# A helical minibinder against an actinomycete N-acetyltransferase

The surface that the binder covered on this N-acetyltransferase from Actinomycetes ran across exposed β-strands and onto a neighbouring helical region. The strands carried a hydrophobic patch with acidic side chains around it, while the helical side was rich in arginine.

Target sequence: MTDDNRTNDPAANGDRDRDENETPVRDDNRAIPGDREIEVRDELENNRFALVVDEEYAGFAYYEKFTGMRDFTHTEIEGAFEGQGLSKILIKEALDQAIIAGDEIVATCPAVRRFIRKNPEYRDRVRVNE

Starting binder, 64 residues: QNSEEFLRYLREFIRYLRVFKELYRELMRMLNSGGDVDDERIFRVYRSMMRVYGVLMELMREMQ

This is the structural model for those sequences.
């Protein structure tokens, strides 16, 4: 009986409010996913991965880096960019880059914990050197 | 019936317990290094330990 992170997300209650608040009407630069240039940068000096969409900061995945590991502590998407699936892109890229850098992933941030629960392939990759 | 799920939580619990131990070692190393103690860095390690402790408590609830 594997699981089921597919059963229910604890965050289901909040999703509708976010969609209403995030009506993407104000700026054209976030409306066309296929044309957007999306990059996730490891900003070590600020202890964060930065999501950059068309050269604008759109969100951050903060971490504390210790010897051989990173504790992902907080994730945020800027209000103008909410509701577009960008947090999944940010978290996925941040985890991939940290794993490539050789760090063990520690996830204390609820959003990152939910992502790993929903993407079991990352559960096995949270610890690289075993 | 729930043994597979329990074992998954238990493995995660053991992993985070190992992380907690490693953070404790880091904290003790900084406290024992003497002279140049960076309070802000010590506090950051301590806060990570507390966040990890919170995860351990959550996992214990899931295993009940």
């Amino acid at each position: 009986m594997t699981d089921d992170n597919r059963t229910n997300d604890p965050a289901a209650n909040g999703d509708r409010d976010r969609d209403e608040n995030e009506t993407p009407v104000r700026d054209d630069n976030r409306a066309i996913p296929g044309d957007r240039e999306i990059e996730v940068r490891d900003e070590l000096e600020n202890n964060r991965f930065a999501l950059v969409v068309d050269e604008e900061y759109a969100g951050f995945a903060y971490y504390e880096k210790f010897t051989g590991m990173r504790d992902f502590t907080h994730t945020e998407i800027e209000g103008a960019f909410e509701g577009q699936g960008l947090s999944k892109i940010l978290i996925k890229e941040a985890l991939d880059q940290a794993i490539i850098a050789g760090d063990e992933i520690v996830a204390t941030c609820p959003a990152v914990r939910r992502f790993i629960r929903k993407n079991p392939e990352y559960r096995d990759r949270v610890r690289v050197n075993e | 019936q729930n043994s597979e799920e329990f074992l998954r939580y238990l493995r995660e619990f053991i992993r985070y317990l190992r992380v907690f131990k490693e953070l404790y070692r880091e904290l003790m190393r900084m406290l024992n290094s003497g002279g140049d103690v960076d309070d802000e860095r010590i506090f950051r390690v301590y806060r990570s330990m507390m966040r990890v402790y919170g995860v351990l408590m959550e996992l214990m609830r899931e295993m009940q």

Two binder helices lay against this surface. Target Phe66, Met69 and Val106 formed the patch, Glu64, Asp71 and Glu104 supplied the acids, and Arg113, Arg117, Arg123 and Arg127 made up the basic side. All structures and binding changes here came from computational assessment of predicted interfaces, and none was measured. Each mutant was made from, and compared with, the best design up to that point, called the parent.

## The strand face and its surroundings

The first substitution, p.Ser48Glu, replaced a serine in binder helix 2 that rested against target Phe66 and hydrogen-bonded to target Asp71. It seemed to diminish predicted affinity severely. The mutant could not be placed reliably on the target, so its contacts were uncertain. Most likely, a longer, negatively charged side chain was poorly tolerated beside an aspartate.

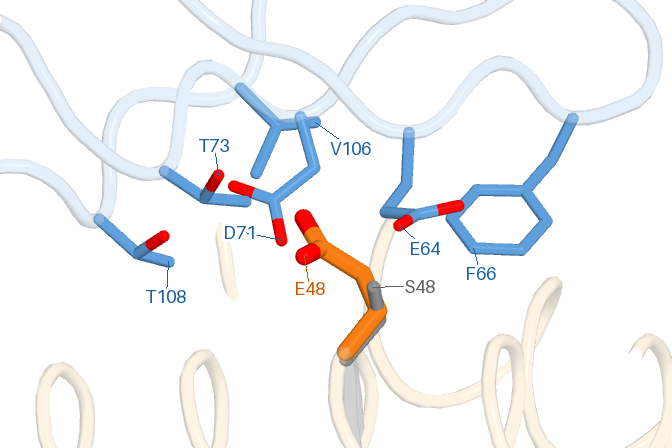
The p.Ser48Glu mutant laid onto the parent's pose near target Phe66 and Asp71, with the old side chain in gray, the new one in orange and target residues in blue. In every panel, a dashed line is a polar contact in that particular model; a bond that most other predictions lack is treated as absent in the text.

In helix 1, p.Glu22Arg reversed the charge of a residue that touched target Met69 and lay close to another acid, target Glu104. In the model, this substitution appeared unfavorable to binding. Binder Arg22 kept the Met69 contact, formed a salt bridge with Glu104 and hydrogen-bonded to the backbone of target Thr67. Elsewhere, binder Glu12 gained target Arg117 and binder Tyr16 settled against target Ala107, but binder Val19 came away from Met69. That lost hydrophobic contact may have outweighed the gains, although the contacts did not settle the matter.

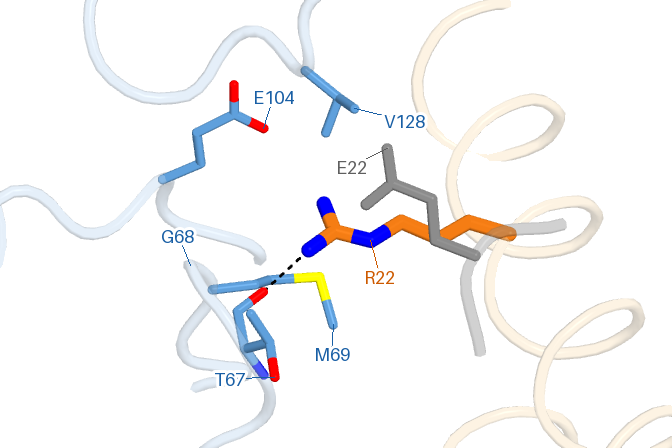
The p.Glu22Arg substitution with target Thr67, Met69 and Glu104.

With p.Met57Lys, a charge was placed at a helix 2 position that had no persistent contact with the target. Against the parent, the mutant lost on predicted affinity. The lysine found no partner on the target either, so the interface offered no explanation, though an effect on the binder's own packing was possible.

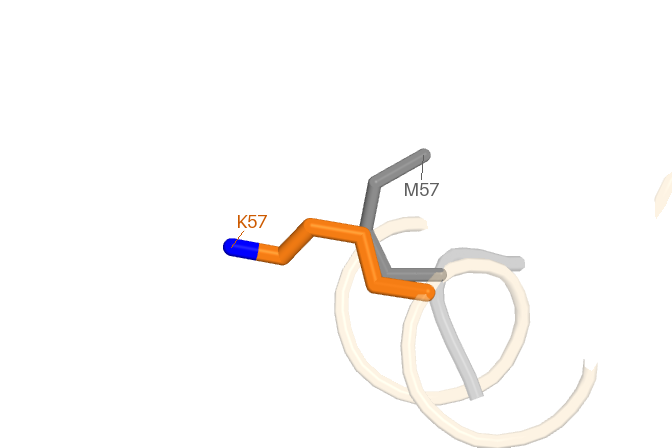
The p.Met57Lys substitution, with no target residue near enough to be drawn.

## The arginine-rich side

Binder Arg18 sat near the like charge of target Arg127, and p.Arg18Glu made it an acid. The modelled interaction lost strength against the parent. Glu18 formed no lasting contact, even with Arg127, and binder Arg15 now lay near that arginine instead. The repulsion may simply have moved to another position, with no salt bridge at position 18 in return.

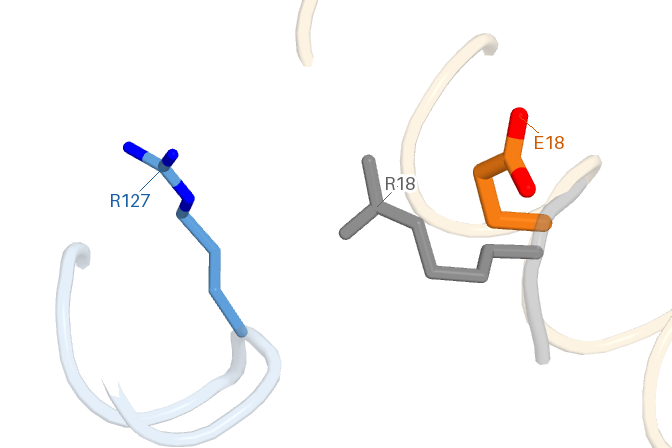
The p.Arg18Glu substitution with target Arg127.

About a helical turn away, p.Arg15Tyr replaced an arginine that only grazed target Glu104, Arg123 and Val126. The binder bearing it was predicted to engage the target less tightly than the parent did. The tyrosine leaned on Arg123 and hydrogen-bonded to the backbone of target Ile105, and binder Glu12 and Glu62 paired with target Arg117. However, binder Val19 again lost target Met69. Giving up a positive charge near Glu104 may also have cost more than the ring supplied.

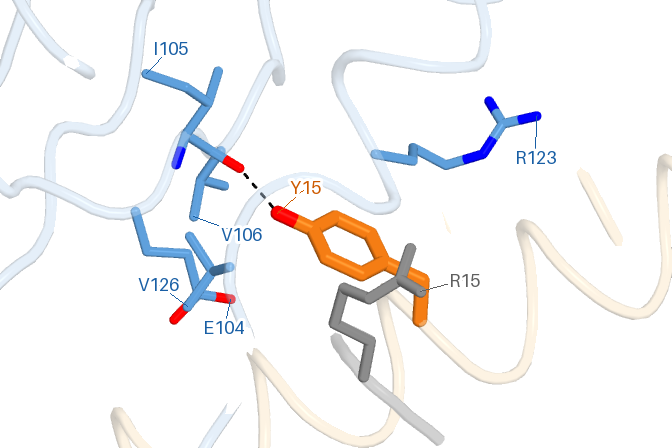
The p.Arg15Tyr substitution among target Glu104, Ile105, Arg123 and Val126.

The p.Glu58Gln substitution neutralized a helix 2 glutamate that formed a salt bridge with target Arg113. It seemed to reduce computed affinity. Gln58 still hydrogen-bonded to Arg113, and binder Glu12 and Glu62 reached target Arg117, while binder Val19 lost its hold on target Met69. Glutamine is close to glutamate in size and shape, which suggested that the charge itself was useful here.

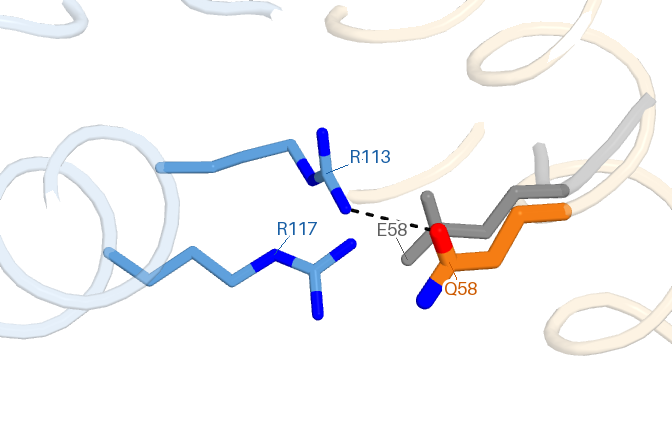
The p.Glu58Gln substitution beside target Arg113 and Arg117.

## Helix 2 from Asp71 to Arg117 of the target

Binder Arg51 formed a salt bridge with target Asp71 and lay across target Thr73 and Thr108, and p.Arg51Gly removed that side chain entirely. Placed in the parent, the substitution appeared favorable to predicted binding, and this mutant became the new parent. Gly51 made only glancing contact with Thr108, and nothing was gained elsewhere, so the contacts did not account for the improvement. Glycine also tends to destabilize a helix. One possibility was that the arginine was too bulky for this spot and that its salt bridge came at the price of crowding.

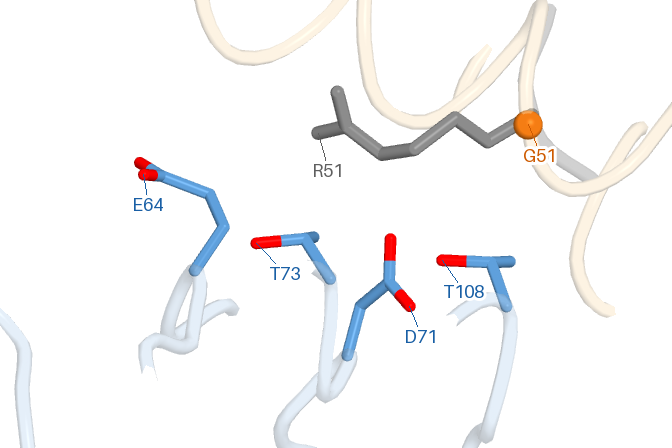
The p.Arg51Gly substitution with target Glu64, Asp71, Thr73 and Thr108.

On the Gly51 parent, p.Leu59Ala shortened a side chain that just brushed target Arg113 and Arg117. The mutant lost to the parent on computed affinity. Ala59 had no stable contact with the target. The leucine may have provided some useful bulk at the rim or within the binder, but such light contacts were thin evidence.

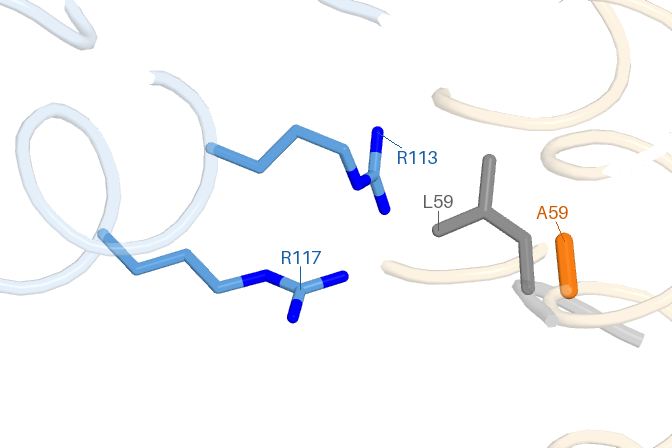
The p.Leu59Ala substitution near target Arg113 and Arg117.

## Helix 1 beside Arg123 and Glu104 of the target

Near the start of helix 1, p.Arg8Met replaced an arginine that lay close to the like charge of target Arg123. The predicted interaction gained strength over the parent, and Met8 was carried forward with Gly51. The methionine rested against Arg123, although binder Glu12 lost its salt bridge with target Arg113. An uncharged, flexible side chain can lie along the aliphatic part of an arginine, so the gain plausibly came from exchanging repulsion for packing.

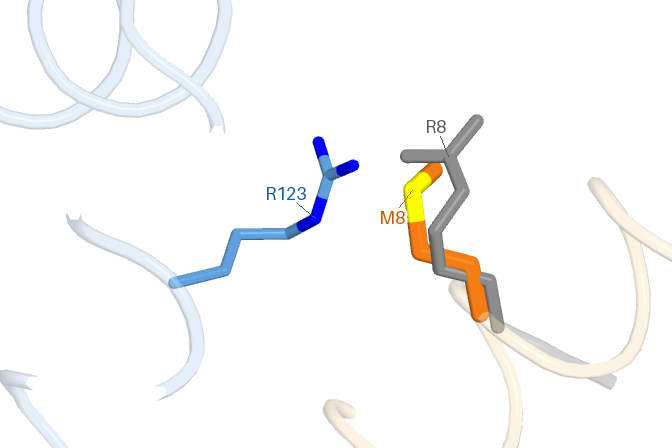
The p.Arg8Met substitution beside target Arg123.

In this new parent, binder Arg18 formed a salt bridge with target Glu104, and p.Arg18Leu put a hydrophobic residue in its place. The resulting binder was predicted to hold the target far less tightly. Leu18 made no sustained contact, and binder Arg15 left target Arg127, although binder Glu12 regained target Arg113. Together with the earlier glutamate mutant, this suggested that position 18 needed a long, positive side chain within reach of Glu104.

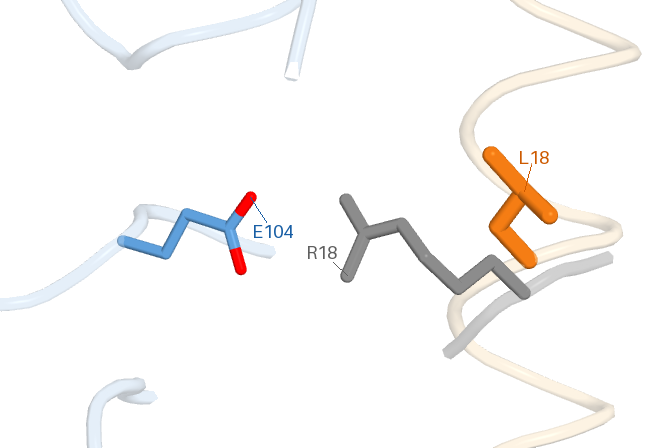
The p.Arg18Leu substitution with target Glu104.

## The hydrophobic patch

The p.Ser48Glu substitution was then made in the parent carrying Met8 and Gly51, where the serine still touched target Phe66 and hydrogen-bonded to target Asp71. Again it seemed to diminish predicted affinity greatly. This time a pose was obtained, but it had shifted. Glu48 pressed against target Phe66, Met69 and Asp71, bringing its charge close to the aspartate. Despite some new contacts at the edges, binder Val19 lost Met69 and binder Leu23 lost Phe66. The likely reading was that charge and bulk at position 48 pushed the binder out of its hydrophobic fit.

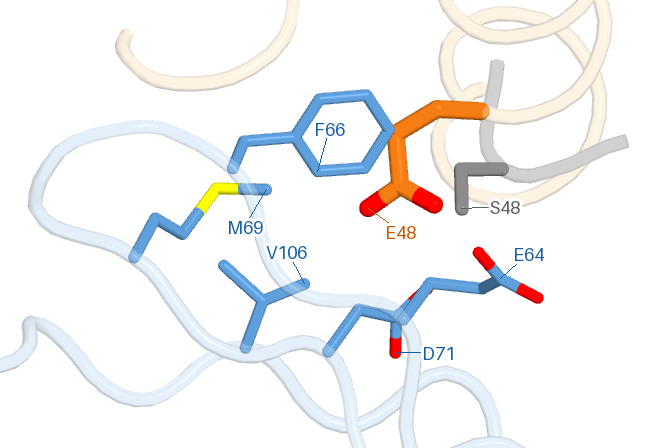
The p.Ser48Glu substitution among target Phe66, Met69 and Asp71.

Across the patch, p.Tyr16Leu replaced a tyrosine that lay on target Val106 and hydrogen-bonded to the backbone of target Ala107. The substitution appeared unfavorable to modelled binding. Leucine kept the Val106 contact but had no hydroxyl to offer the backbone. Binder Glu58 also lost a salt bridge it made with target Arg117 in this parent, while binder Glu12 gained one with target Arg127. Hydrophobic contact alone apparently did not replace the tyrosine's combination of reach and hydrogen bonding.

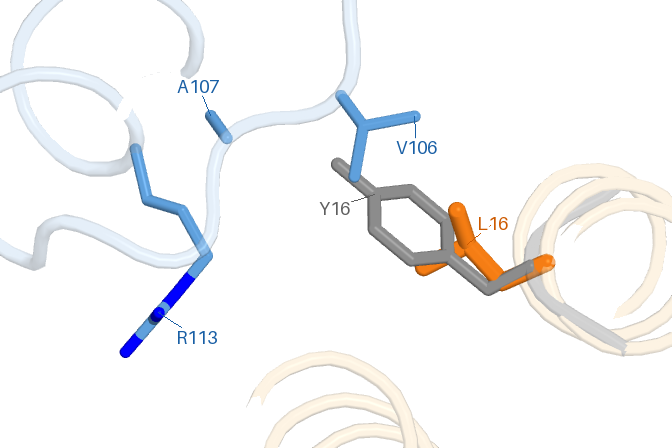
The p.Tyr16Leu substitution with target Val106, Ala107 and Arg113.

## The rim and beyond

With p.Leu59Trp, a large aromatic ring replaced a leucine that now only skimmed target Arg113. Against the parent, this mutant lost on predicted affinity. Trp59 established no steady contact, and several helix 1 contacts disappeared: Met8 with target Arg123, Arg15 with target Arg127, and Val19 with target Met69. Binder Arg15 lay against target Glu104 instead. The indole may have disturbed the seating of the helices without adding anything of its own.

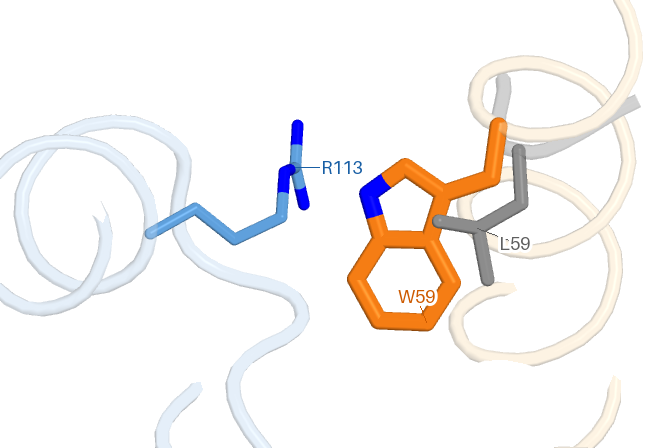
The p.Leu59Trp substitution near target Arg113.

The p.Asn32Arg substitution added a positive charge toward the end of helix 1, where the asparagine had no regular contact with the target. The computed interaction kept about the strength of the parent, and the substitution was not retained. Arg32 did not engage the target either, as would be expected for a position outside the interface.

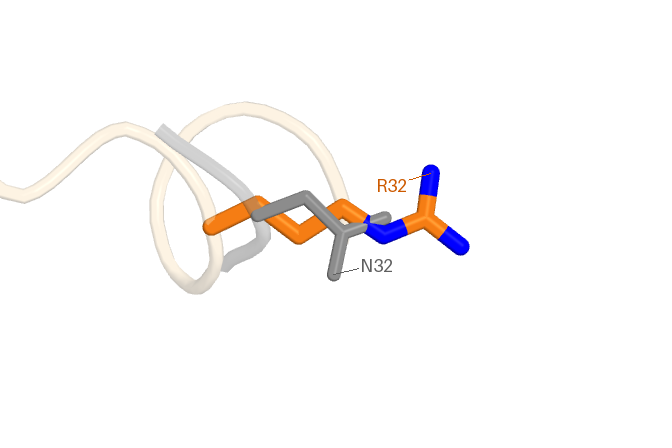
The p.Asn32Arg substitution, with no target residue close enough to be shown.

Another aromatic substitution, p.Leu59Tyr, was made at the leucine that lightly touched target Arg113. The binder bearing it was predicted to engage the target about as tightly as the parent, so Leu59 stayed. Tyr59 hydrogen-bonded to Arg113, and binder Arg15 traded its packing against target Arg127 for target Asp124 and Val126. The hydrogen bond may have offset the cost of fitting a ring here, a compensation that tryptophan had lacked.

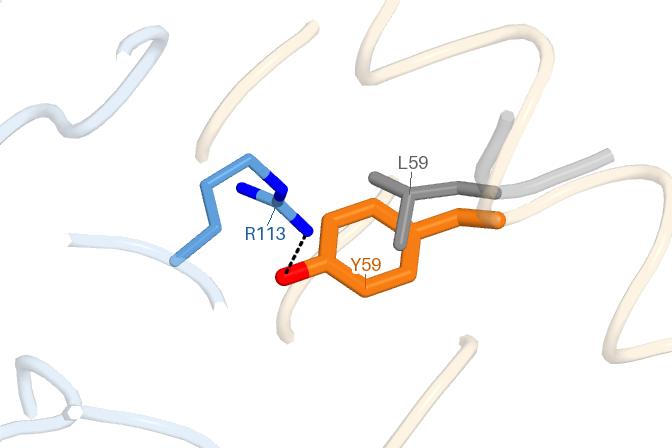
The p.Leu59Tyr substitution beside target Arg113.

The p.Arg15Phe substitution replaced an arginine that, in this parent, formed a salt bridge with target Glu104, hydrogen-bonded to the backbone of target Ile105 and lay against target Arg127 despite their shared charge. It seemed to lower predicted affinity sharply. Phe15 made hydrophobic contact with target Val106 and Val126 but could keep neither polar interaction. Binder Tyr16 shifted its packing from Val106 to target Ala107, and target Arg117 paired with binder Glu12 in place of Glu58. As with tyrosine at this position, a ring was probably a poor exchange for the arginine's charge and hydrogen bonding.

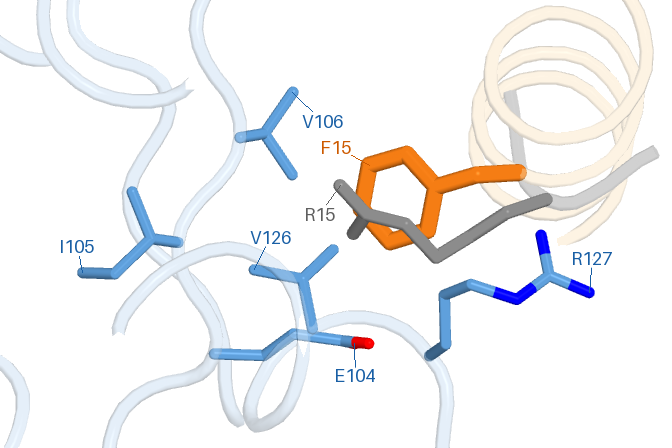
The p.Arg15Phe substitution among target Glu104, Ile105, Val106, Val126 and Arg127.

## The interface as a whole

The best design was p.Arg8Met + p.Arg51Gly. Its interface was modelled with confidence, and its predicted binding was far better than that of the starting binder.

Final sequence: QNSEEFLMYLREFIRYLRVFKELYRELMRMLNSGGDVDDERIFRVYRSMMGVYGVLMELMREMQ

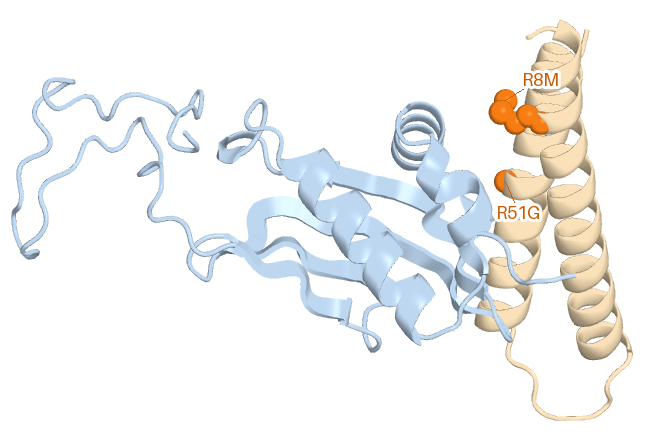
The whole final complex, with the target in pale blue, the binder in pale orange and the substituted positions, Met8 and Gly51, as orange spheres.

The predictions favored a binder that covered target Phe66, Met69 and Val106 with hydrophobic side chains, here Val19, Leu23 and Val45. Beside these, they favored a tyrosine at binder position 16 to reach the backbone of target Ala107, and a small hydrogen-bonding residue at 48 next to target Asp71. Around that centre the charges were largely complementary: binder Arg15 and Arg18 faced target Glu104, and binder Glu58 faced target Arg113 and Arg117. Binder Arg44 paired with target Glu64, although it was never varied, and neither were positions 19, 23 and 45.

The predictions also preferred uncharged methionine to arginine at binder position 8, beside target Arg123, and glycine to arginine at 51, even at the cost of a salt bridge. The substitutions most to be avoided were glutamate at 48, leucine at 18 and phenylalanine at 15. Arginine at 22 and lysine at 57 were also disfavored, and position 59 did better with leucine or tyrosine than with alanine or tryptophan.